# Nanobody swaps against a peptidase inhibitor I78 family protein

The target is a peptidase inhibitor I78 family protein from Alphaproteobacteria, possibly one domain of it: MALANGGGTGMREPQPPIDGPDTCGAAAFVELVGQPAAALEGLSFDGPVRVIGPRQAVTMDFLPQRINFLVDDAGVITRIRCG

The starting nanobody binder, numbered sequentially along its chain: QVQLQESGGGLVQAGGSLRLSCAASGGALLIIYVAWFRQAPGKAREFAAGISRITGTTDYEDSVKGRFTISRDNAKNTMYLQMNSLKPEDTAVYYCAAANELTKEKFKDASFYQYWGKGTQVTVSS

Predicted structure:
Amino acid sequence: MALANGGGTGMREPQPPIDGPDTCGAAAFVELVGQPAAALEGLSFDGPVRVIGPRQAVTMDFLPQRINFLVDDAGVITRIRCG
Amino acid sequence: QVQLQESGGGLVQAGGSLRLSCAASGGALLIIYVAWFRQAPGKAREFAAGISRITGTTDYEDSVKGRFTISRDNAKNTMYLQMNSLKPEDTAVYYCAAANELTKEKFKDASFYQYWGKGTQVTVSS
């Protein structure tokens, strides 16, 4: 895909910082997207928290108030999802 | 895969002390709550103490409060359990367990934890 000045969008993969409805207060943590998971150390959370690797299986339950920090293979936070 | 290695178990006289260590490898950044469970002969595995890797909050079973202290060294990916004033009733295999989730209510349930060490024997003689 060319990135010429008249080309418009170049992204094939939209990645909003919060994936889906924010039922868990995820907006407070959007600045952590792009940072390593170690950035979570020292923070406080009112509800359940989960860190999920790119191929990690998780429990099948759904908790709207749970904050899920999705990380890539390097351990960098790529998205936040409630559930 | 996350791997957990316990050390520090052994035989000790009642009233004595031991310090257990649990070192994590193979994806330790995914671990956010770590706990010690113990299993005495003929009994179910039960929660003893746990600590959040990210908040530092600690949780203790009532029978060990004031005698056991859990701590962490995140730089070494290691959790410690200092066990003082040991009693014969503390005799058990002690297991390190880890979860990629932090919760206020489920941490006492063994099914909450995805990763388990092989256990280390603690024997307290009278």

No experiment stands behind these structures or binding outcomes; all are computed predictions.

## Round 1: E101D+Y115F

Would you expect E101D+Y115F to help this binder engage the target?

No, it is predicted to hinder engagement. In the parent, the best design so far, CDR3 residue E101 lies against target R50 and R66 and forms a salt bridge with R66, while Y115 hydrogen-bonds to target Q56. The variant cannot be placed reliably. Aspartate has less reach and phenylalanine lacks the hydroxyl, so either swap could be responsible.

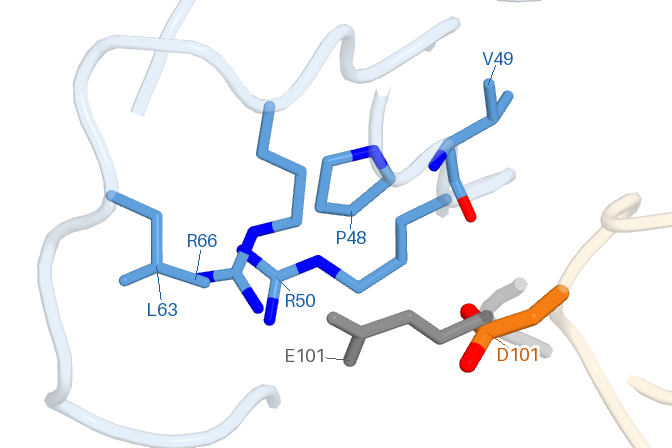
E101D near target R50 and R66, with the old side chain gray, the new one orange and target residues blue. Dashes in these pictures mark polar contacts in a single prediction; a bond that most other predictions lack is treated as absent in the text.

## Round 2: I32L+I54L

Does I32L+I54L make this a weaker binder?

Not weaker; it is predicted to be far stronger, and becomes the parent. In CDR1, L32 covers the same target strand residues as isoleucine: V49, R50 and V51. In CDR2, L54 keeps the contacts with target L40 and F45 and the backbone hydrogen bond to G42, and also reaches E41. Leucine branches farther from the backbone and may fit more comfortably, though this round cannot divide the credit.

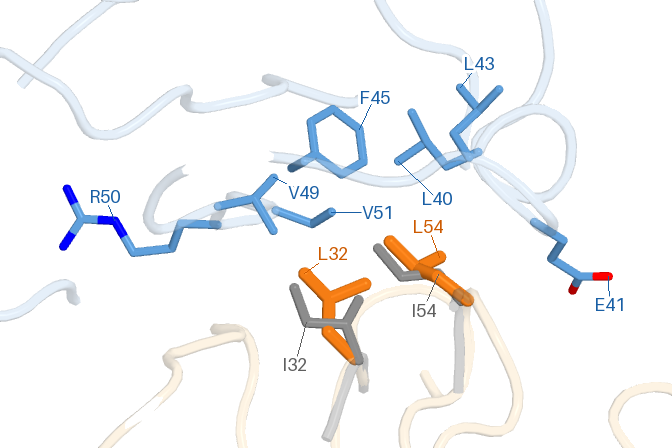
I32L and I54L with target L40, E41, F45 and V49 to V51.

## Round 3: K104R

After K104R, does binding go down?

No, predicted binding stays about level, and the parent is kept. K104 in CDR3 only grazes target loop residue D46 in this parent, and arginine finds no lasting partner. There seems to be little contact to lose.

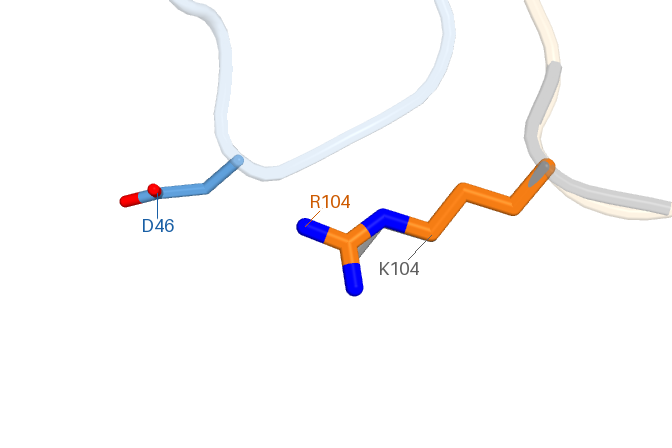
K104R and target D46.

## Round 4: R53Y+K104H

Should R53Y+K104H help the binder engage?

No, it is expected to hinder engagement severely. The parent's R53, in CDR2, forms a salt bridge with target E41, while K104 skims D46. With two ring-bearing replacements, no dependable binding arrangement emerges. Tyrosine removes a charge and changes the shape, but its effect cannot be separated from histidine's.

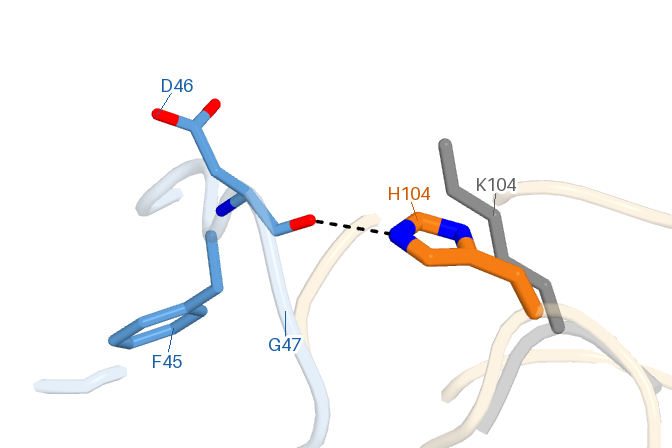
K104H with target F45, D46 and G47.

## Round 5: T55Q+K104I

Is the binder weaker with T55Q+K104I?

Yes, it is predicted to be weaker. T55 in CDR2 only brushes target L43 and S44, whereas Q55 rests on L43 and hydrogen-bonds to S44 and the backbones of G42 and L43. Meanwhile I104 has no steady contact, and binder L54 loses touch with target E41. The added bonds may not repay the cost of burying polar groups, but the contacts do not settle the cause.

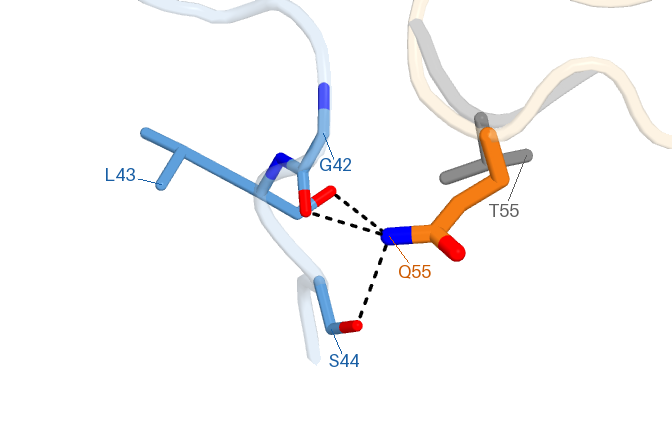
T55Q beside target G42, L43 and S44.

## Round 6: N100L+L102V

Does binding drop after N100L+L102V?

Yes, predicted binding drops sharply. These CDR3 positions keep their backbone hydrogen bonds to the target strand, 100 with V51 and 102 with V49. However, N100 makes a second bond to the V51 backbone, which leucine's side chain cannot; it leans on target Q56 instead. Binder L30 gains target V51, and L54 trades E41 for V49. The missing bond is a plausible cause, though two swaps are involved.

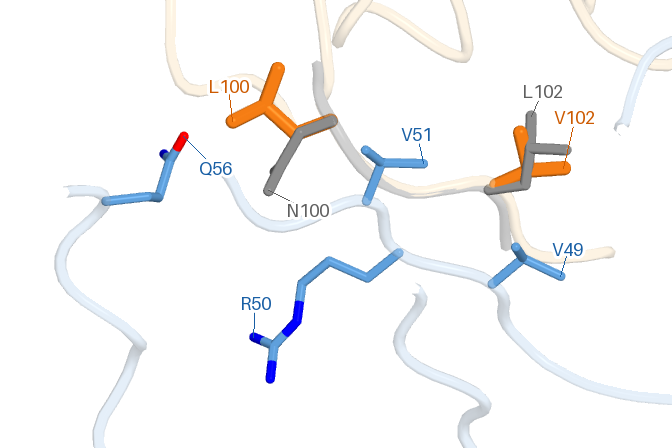
N100L and L102V with target V49, R50, V51 and Q56.

## Round 7: R53K+E101Q

Would you expect R53K+E101Q to improve engagement?

No, the prediction is much poorer engagement. Both positions form salt bridges in the parent, R53 with target E41 and E101 with target R66, and the variant has no trustworthy placement. Lysine keeps its charge while glutamine is neutral, which casts suspicion on E101Q without proving it responsible.

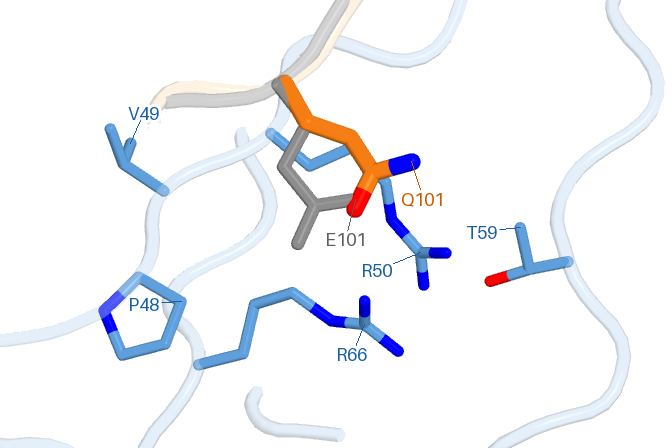
E101Q, laid onto the parent's pose, near target R50 and R66.

## Round 8: R53M+Y115W

Does R53M+Y115W weaken the binder?

Not weaker, just about equivalent in the prediction, so the parent stays. The salt bridge to target E41 and the hydrogen bond to target Q56 both fade to glancing contacts. Binder L54 and framework residue N74 also lose contact with E41. Neither polar link looks essential, so their loss alone probably does not explain rounds 1, 4 and 7.

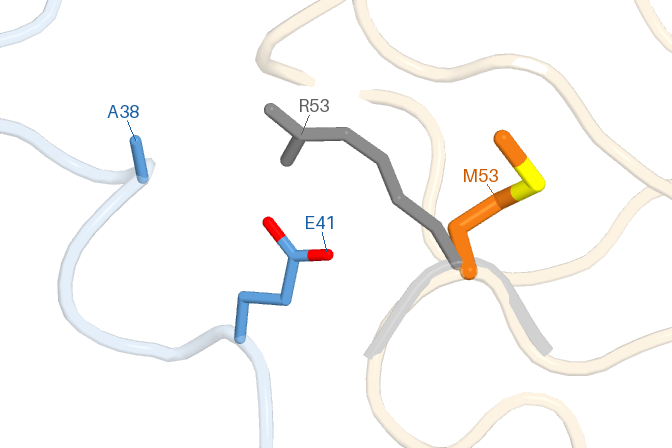
R53M near target A38 and E41.

## Round 9: L54F+L102I

With L54F+L102I, does binding go down?

Yes, it is predicted to fall steeply. The parent's L54 nestles among target L40, E41 and F45, and L102 pairs with the V49 backbone. The variant's position on the target is uncertain. A rigid ring may be too large for the space leucine fills, although isoleucine at 102 could contribute.

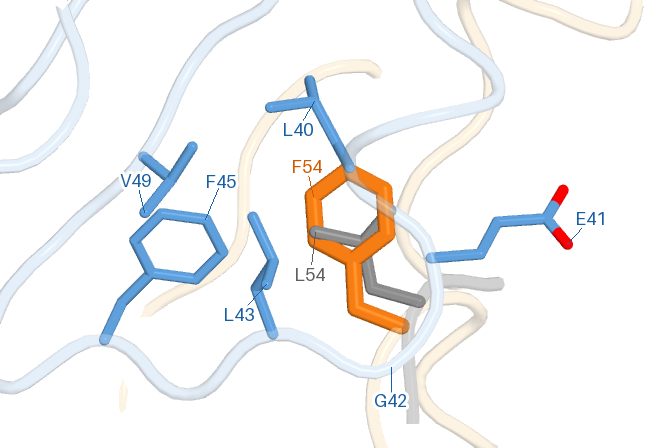
L54F among target L40, E41, G42, L43, F45 and V49.

## Round 10: L54I+L102V

Should L54I+L102V help engagement?

No, predicted engagement is essentially unaffected, and the parent stays. Both backbone bonds, to target G42 and V49, survive. I54 still touches F45 and exchanges L40 and E41 for V49. Since restoring isoleucine here appears to cost little, I32L may have supplied much of round 2's gain, with the caveat that position 102 also changes.

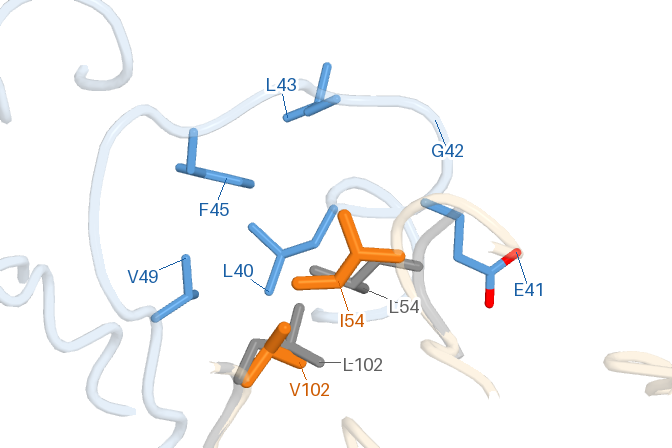
L54I and L102V with target L40, E41, G42, F45 and V49.

## Round 11: L54Y+L102I

Does L54Y+L102I make for a weaker binder?

Yes, a far weaker one in the model. No reliable arrangement replaces L54's fit against target L40, E41 and F45. This again suggests that aromatic rings crowd the site, but both aromatic variants carry L102I, so the blame remains unassigned.

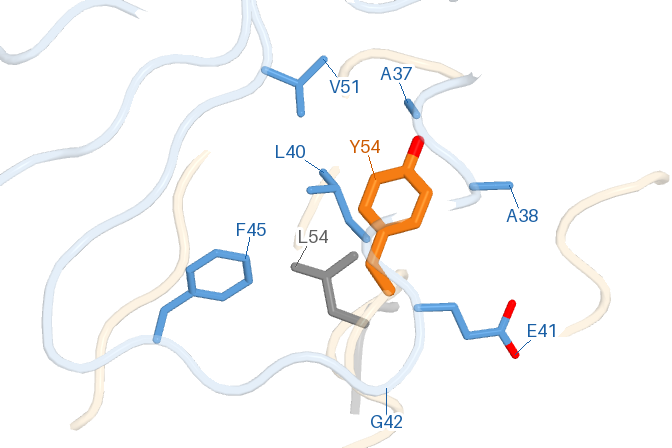
L54Y near target L40, E41, G42 and F45.

## Round 12: L29W

After L29W, does binding decline?

No, predicted binding rises instead, and this becomes the parent. L29 in CDR1 makes only faint contact with target A37, V51 and G75. Tryptophan settles against V71, A74 and G75, and neighbouring binder L30 gains contacts with target V51 and I52. These small, nonpolar residues likely offer a surface that a broad ring covers better than leucine.

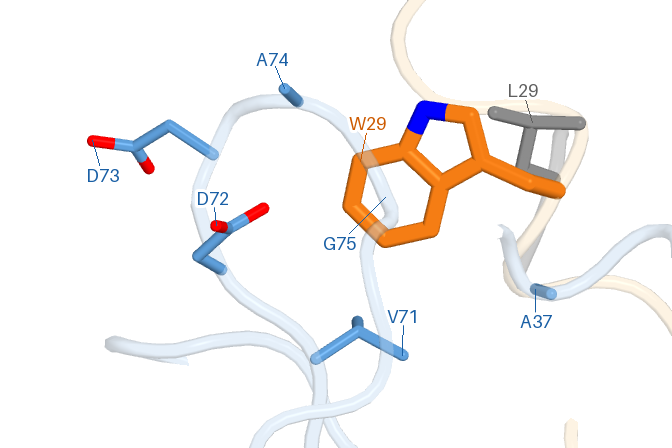
L29W with target A37, V71, A74 and G75.

## Round 13: L102V

Would you expect L102V alone to help?

No, engagement is predicted to be much the same, so L102 stays. Valine keeps the backbone bond to target V49. Elsewhere, binder L54 trades target E41 for V49, N100 gains R50, and L30 loses I52. Position 102 seems to work mainly through its backbone, which points to N100L as the trouble in round 6.

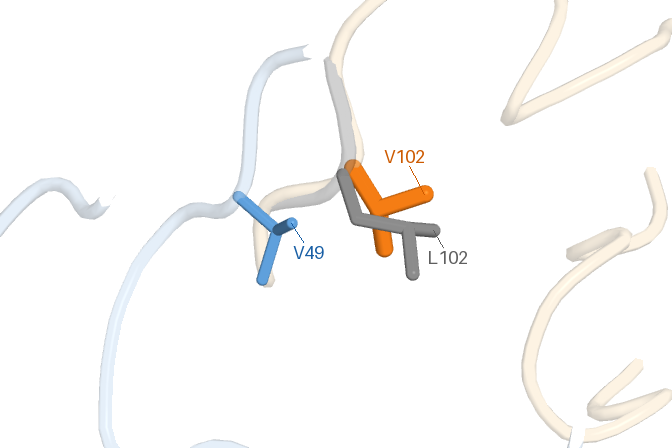
L102V beside target V49.

## Round 14: N100G+L102F

Is the binder weaker with N100G+L102F?

Yes, it is expected to be weaker. Both backbone bonds to the target strand remain, but glycine has no side chain to make the second bond to V51. Binder W29, L30 and L54 also lose target V71, I52 and E41, respectively. The missing asparagine may loosen the fit, though the bulkier F102 could also matter.

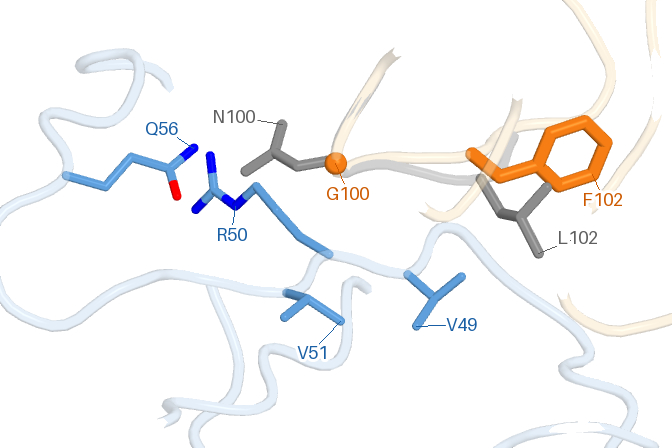
N100G and L102F with target V49, R50, V51 and Q56.

## Round 15: N100E

Does binding go down after N100E?

Yes, the predicted loss is large. Glutamate keeps the backbone pairing with target V51 and hydrogen-bonds to Q56, but the second bond to V51 disappears, and binder E101 no longer rests on target R50. This single swap shows that position 100 matters. All three replacements tried lose the same bond, suggesting that asparagine's short amide is particularly suited to this strand edge.

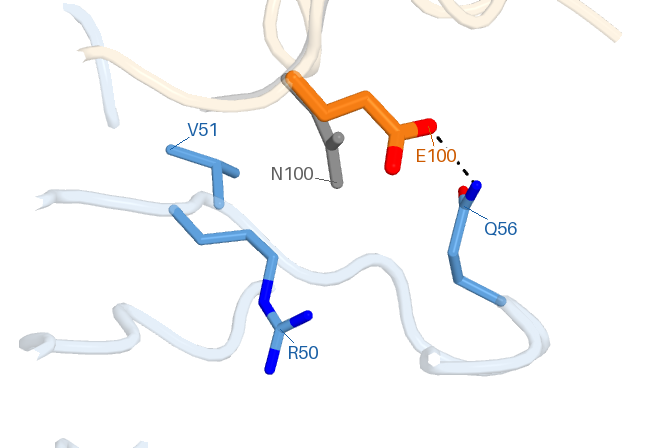
N100E with target R50, V51 and Q56.

## Round 16: L54S+T55S

Should L54S+T55S help the binder engage?

No, it is predicted to hinder engagement greatly. S54 keeps the backbone bond to target G42 and adds a bond to the L43 backbone, but gives up the packing against L40, E41 and F45. S55, like threonine, only skims L43 and S44. Binder L102 gains packing on target V49, and K104 a bond to the D46 backbone, yet these probably cannot replace the lost hydrophobic contact.

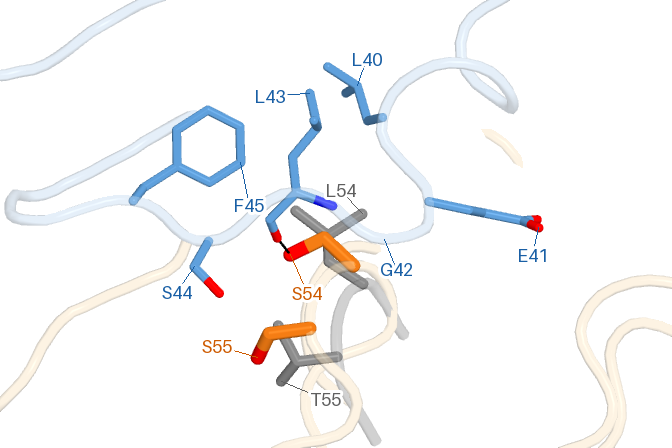
L54S and T55S along target L40 to F45.

## Round 17: W29F+Q114N

Does W29F+Q114N make this a weaker binder?

Not weaker; it is predicted to be stronger, and is carried forward. F29 covers target V71, A74 and G75 as tryptophan does, though binder L30 loses target I52. In CDR3, Q114 has no lasting contact, and N114 just brushes target Q56. The smaller ring evidently suffices, but the contacts do not explain the gain or show which swap supplies it.

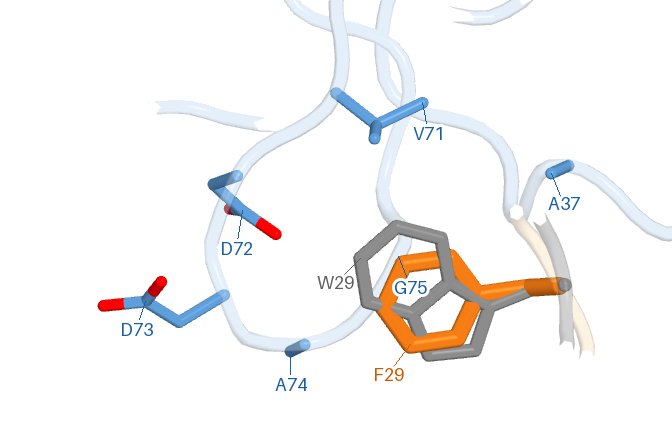
W29F with target V71, A74 and G75.

## What does this target want from a binder?

The best design overall carries L29F+I32L+I54L+Q114N relative to the start. It is predicted to bind far better, with a confidently modelled interface.

Its sequence is: QVQLQESGGGLVQAGGSLRLSCAASGGAFLILYVAWFRQAPGKAREFAAGISRLTGTTDYEDSVKGRFTISRDNAKNTMYLQMNSLKPEDTAVYYCAAANELTKEKFKDASFYNYWGKGTQVTVSS

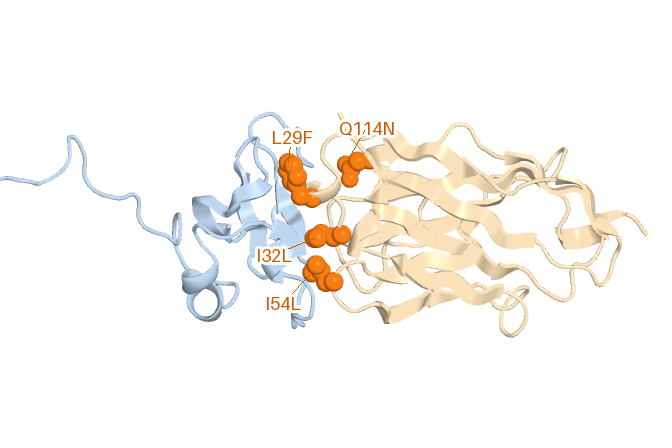
The final complex, with the target pale blue, the binder pale orange and side chains that differ from the start as orange spheres.

The predictions favor a binder that pairs with the target's V49 to V51 strand through the backbones of positions 100 and 102. Position 100 is best left as asparagine, while 102 accepts leucine or valine. Keeping E101 opposite target R66 also looks prudent, although it is never changed alone.

Around that strand, they favor nonpolar side chains of the right size: an aromatic ring at binder 29 over target V71, A74 and G75, leucine at 32 against the strand itself, and leucine or isoleucine at 54 beside target F45. The links from binder R53 to target E41 and from Y115 to Q56 appear more negotiable, and position 104 makes little contact.

They argue against replacing N100 and, less certainly because the swaps come in pairs, against shortening or neutralizing E101 or putting serine or an aromatic ring at 54. Extra hydrogen bonds are no guarantee either, since several variants gain new ones and still lose predicted binding.